# Mutating a nanobody against a bacterial endonuclease

The target is an endonuclease from the Terrabacteria group, possibly a single domain of the protein.

Target sequence: MLPYNKANVLLARQLRAQATPWERRLWRHFLQSHHVRWQRQKPILDYIVDFYCDKAKLIVELDGGGHYTKEQRVADERRTRDLQRLGLTVLRYANSDVDVHFEAVCASIEAEVKRRLGRSN

Starting nanobody (VHH) sequence: EVQLLESGGGEVQPGGSLRLSCAASGFTFDDDTMSWYRQAPGKQREWVSVIFGSGSTALAESVKGRFTISRDNAKNTLYLQMSSLRAEDTAVYYCAKGVYRGGIAVTYWGQGTLVTVKP

The two are predicted to dock like this:
Amino acid sequence: MLPYNKANVLLARQLRAQATPWERRLWRHFLQSHHVRWQRQKPILDYIVDFYCDKAKLIVELDGGGHYTKEQRVADERRTRDLQRLGLTVLRYANSDVDVHFEAVCASIEAEVKRRLGRSN
Amino acid sequence: EVQLLESGGGEVQPGGSLRLSCAASGFTFDDDTMSWYRQAPGKQREWVSVIFGSGSTALAESVKGRFTISRDNAKNTLYLQMSSLRAEDTAVYYCAKGVYRGGIAVTYWGQGTLVTVKP
């Protein structure tokens, strides 16, 4: 079982109820019916990740832009490194990717799932 | 203003290779998602490949194993390496970039570069 901050359980419920349009689109049109199970707003460590697949040990996160400040990039790298220490892989996409490149986002996620499962499916 | 200019198209025999380039200007190229699309005569434009800001890539099923997308941030240039070309790859190839403008997602397209694979 992954370690998590129990104080984040209520916040995770609130985030699920208040999903962004991009989270809702990715969930409703791809992840909800995907051939592996996904969880939304999963508490892991002191983080709440947008989408988590336990079978593939894979996290998918959406963020607000493609132009990162240095501080934002450093923070994202630290978050990713922390999660990687638990054996998890993080895929990040901009919200604009979901709007403009939805098919490509889905293909990217599918490819990583297949790679981590050893492509037995 | 975002400007995209494709080059590198031409005629090639089946099984041949080409490298397409997309010169970009008017934005900070680093970490932006960039993609390739193509449009065959009489058909709708279709997605070919993407490189995300993270560096992750994806390819349409029809080109997996044959095409590779890459970028050179120092040159503000996106590439599509095409190999094992087939007649069905004949199309005008476009690079594309999505941005938000006033809260609305907008796609910028290049002029396109023609790739013809001889029968």
């Amino acid at each position: 079982m992954l370690p998590y901050n129990k104080a984040n359980v209520l916040l995770a419920r609130q985030l699920r109820a208040q999903a962004t349009p991009w989270e809702r689109r990715l969930w409703r049109h791809f992840l909800q019916s995907h051939h592996v199970r996904w969880q939304r707003q999963k508490p892991i460590l002191d983080y709440i990740v947008d989408f988590y697949c336990d079978k593939a040990k894979l996290i998918v996160e959406l963020d607000g832009g493609g132009h990162y400040t240095k501080e934002q990039r450093v923070a994202d790298e630290r978050r990713t490194r922390d999660l990687q220490r638990l054996g998890l892989t993080v895929l990040r996409y901009a919200n604009s990717d979901v709007d403009v490149h939805f098919e490509a986002v889905c293909a990217s996620i599918e490819a990583e799932v297949k790679r981590r499962l050893g492509r037995s499916n | 203003e975002v400007q995209l200019l494709e080059s590198g198209g031409g005629e090639v025999q089946p099984g041949g290779s080409l490298r397409l380039s997309c010169a970009a200007s008017g934005f900070t190229f680093d970490d932006d998602t960039m993609s390739w699309y193509r449009q065959a005569p009489g058909k709708q434009r279709e997605w070919v490949s993407v490189i995300f800001g993270s560096g992750s890539t994806a390819l349409a099923e029809s080109v997996k194993g044959r095409f590779t997308i890459s970028r050179d941030n120092a040159k503000n240039t996106l590439y599509l390496q095409m190999s094992s070309l087939r007649a069905e790859d004949t199309a005008v190839y476009y690079c594309a970039k999505g941005v938000y403008r006033g809260g609305i997602a907008v796609t910028y397209w290049g002029q396109g570069t023609l790739v013809t694979v001889k029968p």

The site centres on a mostly helical stretch of the target, from Ser96 to Ala111, and the neighbouring strand from Leu91 to Tyr93. The binder's second complementarity-determining region (CDR2) lays Val50, Phe52 and Ala58 against this surface, alongside framework Trp47. In CDR1, Thr33 hydrogen-bonds to target Asp97 and Asp31 forms a salt bridge with target Arg73. In CDR3, Tyr100 reaches target Trp22, Ser96 and Asp99.

All structures here are computed, and each outcome is an assessment of the modelled interface, not a measurement. Every candidate is made from, and compared with, the best design so far, called the reference.

## F52M

The CDR2 mutation F52M is predicted to be harmful. Binder Phe52 rests against target Tyr93, Asp97, Ala104, Val105 and Ser108, where strand and helix meet, whereas the methionine candidate cannot be placed reliably on the target. Methionine is also hydrophobic, but its flexible chain probably fills this space less well than a flat, rigid ring. Phe52 stays.

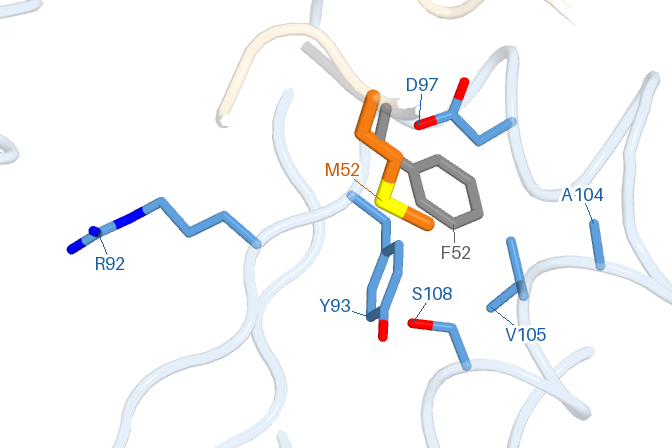
F52M overlaid on the reference pose, with the old side chain gray, the new one orange, and target residues including Tyr93, Asp97, Ala104 and Val105 blue. In every panel, a dashed line is a polar contact in that particular model; a bond that most other predictions lack is treated as absent in the text.

## T28S/G98M

Pairing T28S in CDR1 with G98M in CDR3 gives a poorer predicted binder. In the reference, Thr28 has no consistent target contact and Gly98 only grazes target Val100 and His101. The candidate's binding position is uncertain. Replacing glycine with a long side chain may crowd or reshape CDR3, but the two effects cannot be separated, and neither mutation is kept.

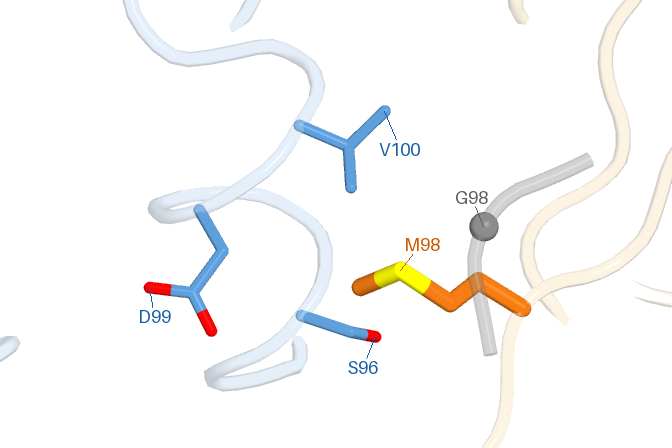
G98M beside target Ser96, Asp99 and Val100.

## Y100L

Predicted affinity falls with Y100L in CDR3. Binder Tyr100 hydrogen-bonds to target Trp22 and Asp99 and lies against Ser96 and Asp99. With leucine, no dependable complex emerges. A purely hydrocarbon side chain offers nothing to an aspartate's carboxylate, which may explain the loss. The starting design remains the reference.

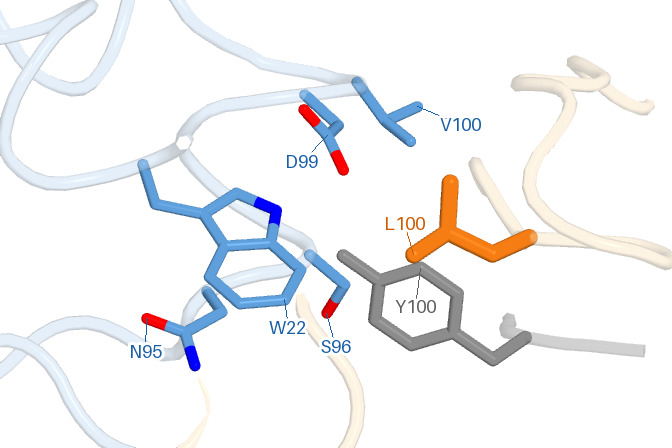
Y100L with target Trp22, Ser96 and Asp99.

## Y100S

At the same position, Y100S scores above the reference. Serine gives up the hydrogen bond to target Trp22 but retains the one to Asp99, along with the packing against Ser96 and Asp99. Elsewhere, binder Val50 gains contact with target His101, binder Ala58 with target Ala104, and binder Ala105 with target Val100, while binder Phe52 loses target Ser108.

Tyrosine and serine share a hydroxyl that leucine lacks, and serine's shorter reach may let the surrounding surfaces settle together. Y100S is carried forward.

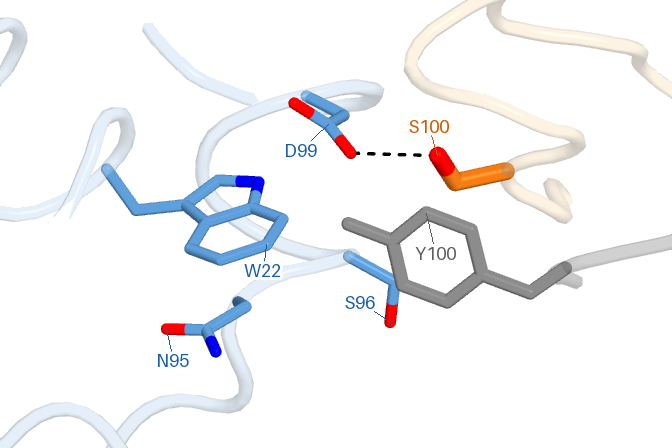
Y100S with target Trp22, Asn95, Ser96 and Asp99.

## S56A

In CDR2, S56A is predicted to be harmless, though no improvement. Binder Ser56 brushes target Leu91 and Ser108, and alanine keeps only the faint contact with Ser108. The hydroxyl appears to contribute little here. The reference retains serine.

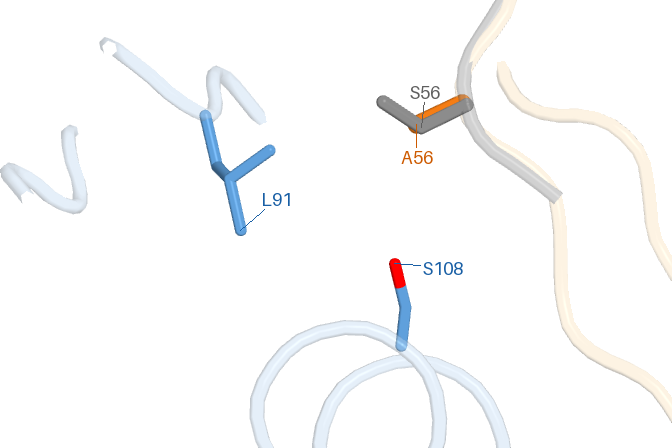
S56A near target Leu91 and Ser108.

## T57I

The neighbouring CDR2 mutation T57I leaves predicted affinity about level. Threonine and isoleucine both make only marginal contact with target Ser108, so exchanging one branched side chain for another changes little at this interface. The reference is unchanged.

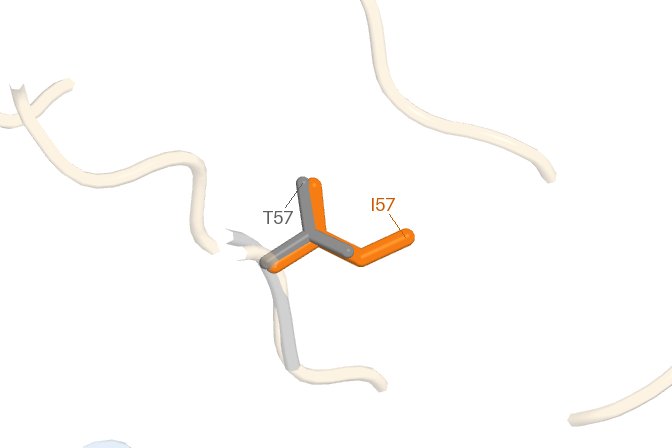
T57I, with no target residue near enough to be drawn.

## A58Y/G103N

With A58Y in CDR2 and G103N in CDR3, predicted affinity falls sharply. Binder Ala58 sits against Ala104 and Ser108 on the target helix, while binder Gly103 just reaches target Asp99. The candidate has no well-defined placement. A tyrosine ring may not fit where a methyl group meets the helix, although losing the loop glycine could also matter. Both mutations are dropped.

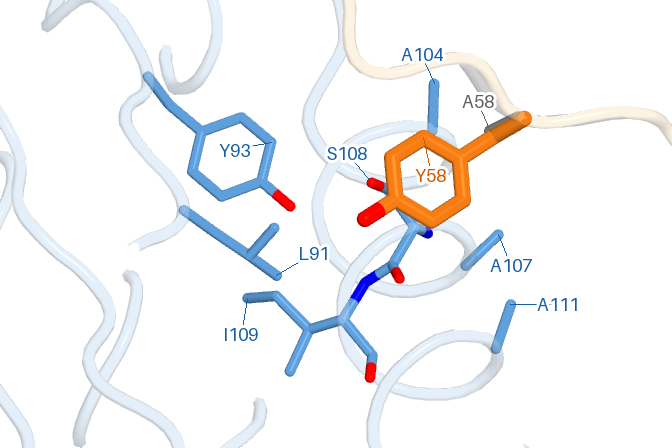
A58Y overlaid on the reference pose, near target Ala104, Ala107, Ser108 and Ala111.

## T33W/T57I

Combining T33W in CDR1 with T57I in CDR2 is predicted to be very harmful. Binder Thr33 hydrogen-bonds to target Asp97 and leans on His101, whereas binder Thr57 only skims target Ser108. No trustworthy arrangement is found for the candidate. Because T57I alone is neutral in this reference, tryptophan is the likely cause, removing a hydroxyl and adding bulk at a close polar contact. The pair is set aside.

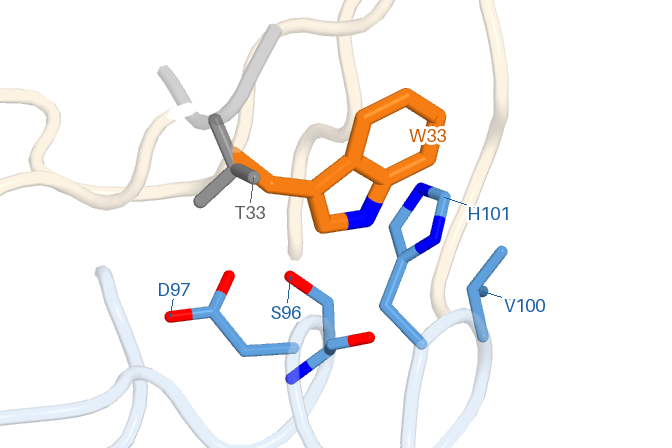
T33W with target Ser96, Asp97, Val100 and His101.

## V50Y/V99I

The candidate carrying V50Y in CDR2 and V99I in CDR3 scores far below the reference. Binder Val50 fits against target His101 and Ala104, and binder Val99 lightly touches target Val100. The mutated complex is too uncertain to read for contacts. Crowding by tyrosine seems a likelier explanation than the conservative change to isoleucine, but neither is tested alone. Both valines stay.

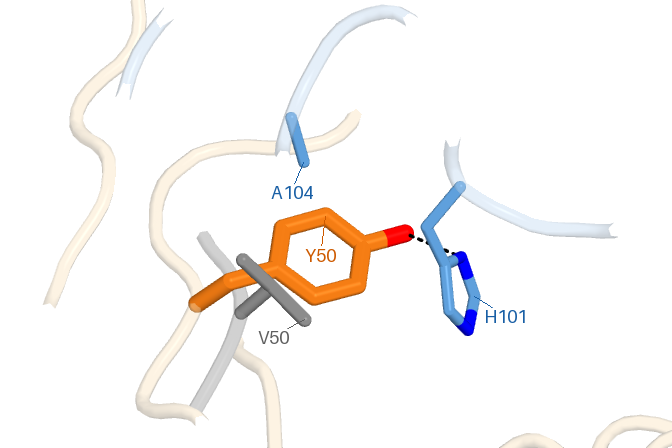
V50Y beside target His101 and Ala104.

## S54G/T57I

Together, the CDR2 mutations S54G and T57I make a far better predicted binder. Gly54, like the serine before it, hardly meets target Arg92. Binder position 57, however, goes from a glancing contact to a backbone hydrogen bond with target Ser108.

Isoleucine's side chain cannot hydrogen-bond, so the new bond suggests a change in how the loop sits. Since T57I alone makes no difference, glycine probably contributes, perhaps by easing the CDR2 turn, either independently or in cooperation with isoleucine. Both mutations enter the reference.

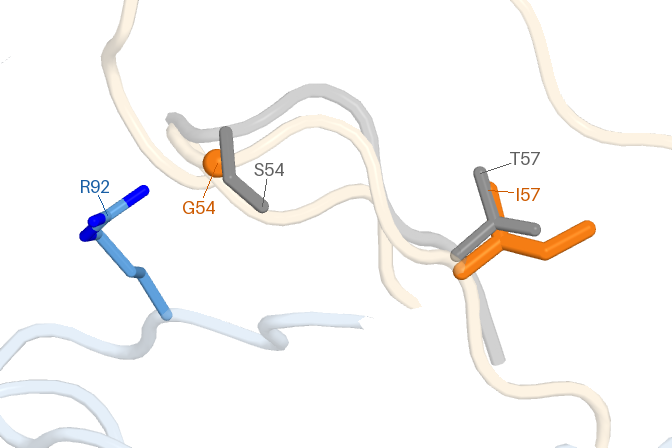
S54G and T57I, shown with target Arg92.

## S56P

Predicted affinity rises with S56P in CDR2. Binder Ser56 has only fleeting contact with target Leu91, Tyr93 and Ser108, whereas proline nestles against Leu91 and Tyr93. Its nonpolar ring suits these strand residues and may also stiffen the loop. Alanine, tried in an earlier reference, offers less of either property, which may be why it is neutral. S56P is kept.

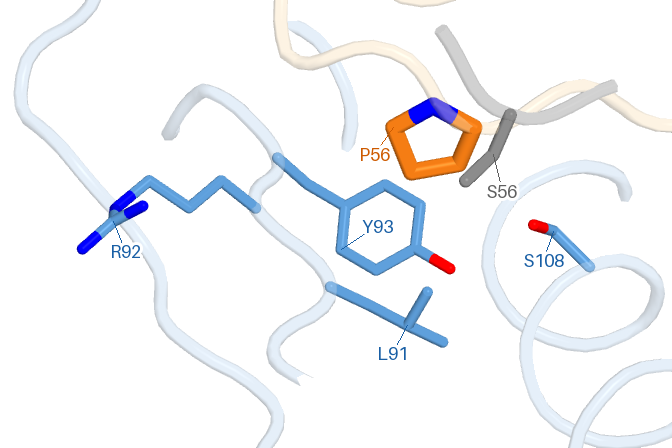
S56P with target Leu91, Arg92, Tyr93 and Ser108.

## A105P

The CDR3 mutation A105P scores about the same as the reference. Alanine and proline both lie against target Val100, so here the ring finds no additional partner. Binder Ala105 is retained.

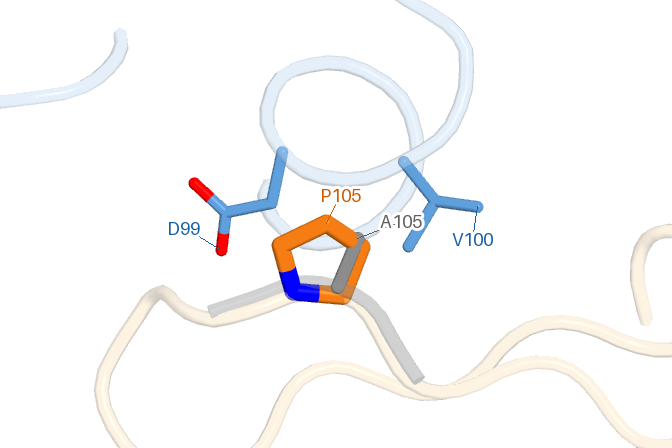
A105P near target Asp99 and Val100.

## G54N/A105P

Joining G54N in CDR2 to A105P in CDR3 is predicted to be harmless but brings no gain. Binder Asn54 hydrogen-bonds to target Tyr68 and presses against Arg92, which glycine scarcely reaches, while binder position 105 still meets target Val100. The added contacts do not explain the level result. Asparagine can adopt many of the turn conformations open to glycine, which may be why it is tolerated. Neither mutation is adopted.

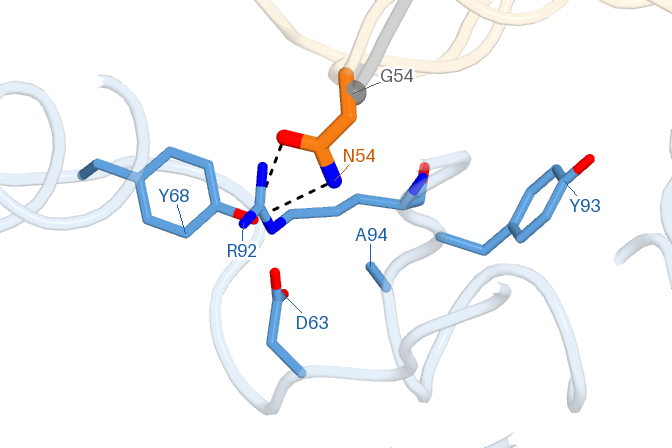
G54N among target residues including Tyr68, Arg92 and Tyr93.

## T28N/S35Y

The CDR1 pair T28N/S35Y yields a much poorer predicted binder. Tyr35 makes fuller contact with target His101 than serine does, but Asn28 loses the packing that Thr28 now has with target His67, and the nanobody shifts on the target. Binder Thr33 no longer rests on target Asp97, nor binder Val50 on target His101, and binder Trp47 loses a hydrogen bond to target Glu103.

The tyrosine may act as a wedge, gaining a local contact at its neighbours' expense, although T28N may share the blame. The reference stands.

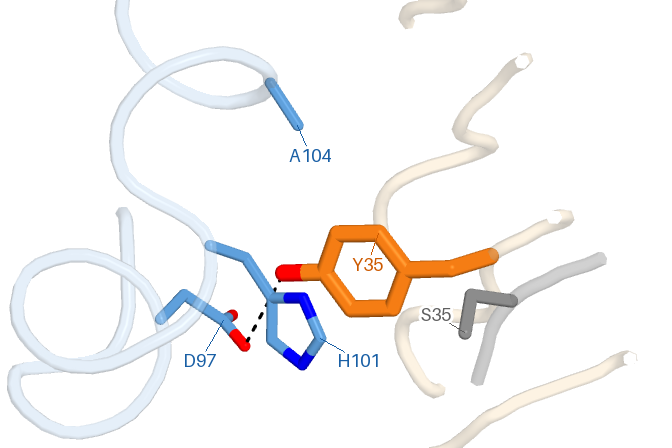
S35Y with target Asp97, His101 and Ala104.

## I57S

Predicted affinity falls steeply with I57S in CDR2. The backbone hydrogen bond to target Ser108 gives way to a slight touch, and binder Trp47 loses both its hydrogen bond and its packing with target Glu103. Serine has the same backbone groups as isoleucine, so the larger, branched side chain probably acts indirectly by holding this version of CDR2 in position. Ile57 stays.

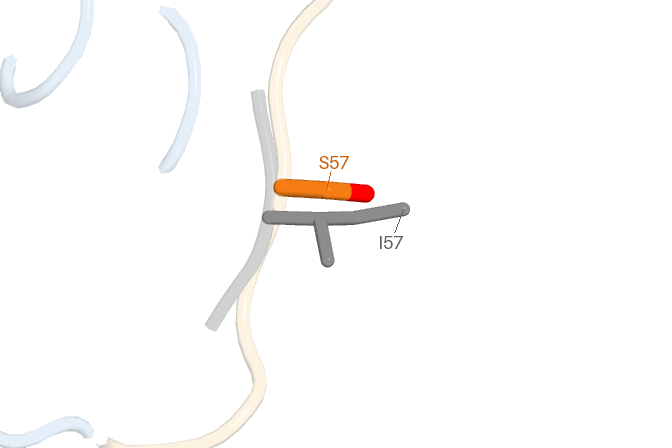
I57S, with no target residue close enough to appear.

## D30Y/F52V

D30Y in CDR1 combined with F52V in CDR2 scores far below the reference. Binder Asp30 is at the fringe of the site, by target His67, whereas binder Phe52 engages target Tyr93, Asp97, His101, Ala104 and Val105. The candidate cannot be positioned with confidence. Valine is probably too short to replace the ring, in keeping with the F52M result, but an effect of D30Y cannot be excluded. Neither is kept.

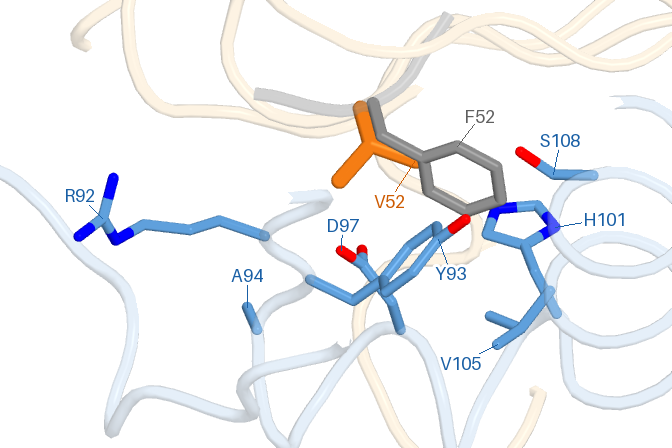
F52V overlaid on the reference pose, with target Tyr93, Asp97, His101 and Val105.

## The resulting design and the target's preferences

The best design overall is S54G/S56P/T57I/Y100S, a far better predicted binder than the start, with a confidently modelled interface.

Final sequence: EVQLLESGGGEVQPGGSLRLSCAASGFTFDDDTMSWYRQAPGKQREWVSVIFGGGPIALAESVKGRFTISRDNAKNTLYLQMSSLRAEDTAVYYCAKGVSRGGIAVTYWGQGTLVTVKP

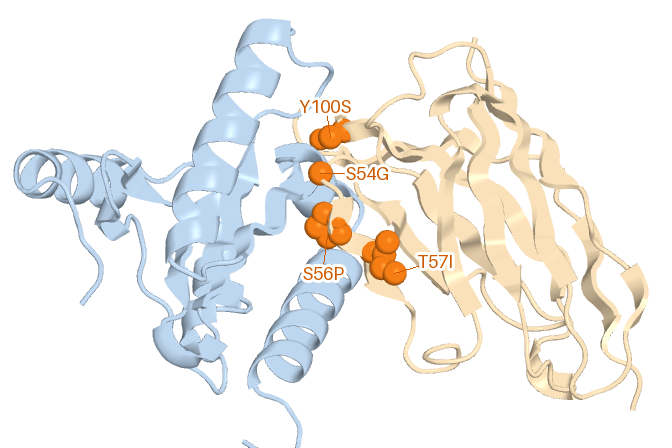
The whole final complex, with the target pale blue, the binder pale orange and the side chains that differ from the start as orange spheres.

The predictions favour a closely fitted hydrophobic centre. An aromatic ring at binder position 52 spans the target's strand and helix, while binder Trp47, Val50 and Ala58 surround target Ala104. In the rest of CDR2, they favour glycine or asparagine at 54, proline at 56 against target Leu91 and Tyr93, and isoleucine at 57, where a backbone hydrogen bond reaches target Ser108.

The target's aspartates are best matched by small hydroxyl side chains: binder Thr33 for target Asp97 and binder Ser100 for target Asp99. Binder Trp47 also hydrogen-bonds to target Glu103. Completing the interface, binder Thr28 meets target His67, binder Tyr37 meets target His101, and either alanine or proline at binder position 105 covers target Val100.

On the binder, the predictions disfavour replacing the ring at 52, serine at 57 and leucine at 100. They also argue against large residues at 33 and, on the less certain evidence of paired mutations, at 35, 50, 58 and 98. Around the central phenylalanine, this target appears to prefer compact side chains that let the nanobody sit close.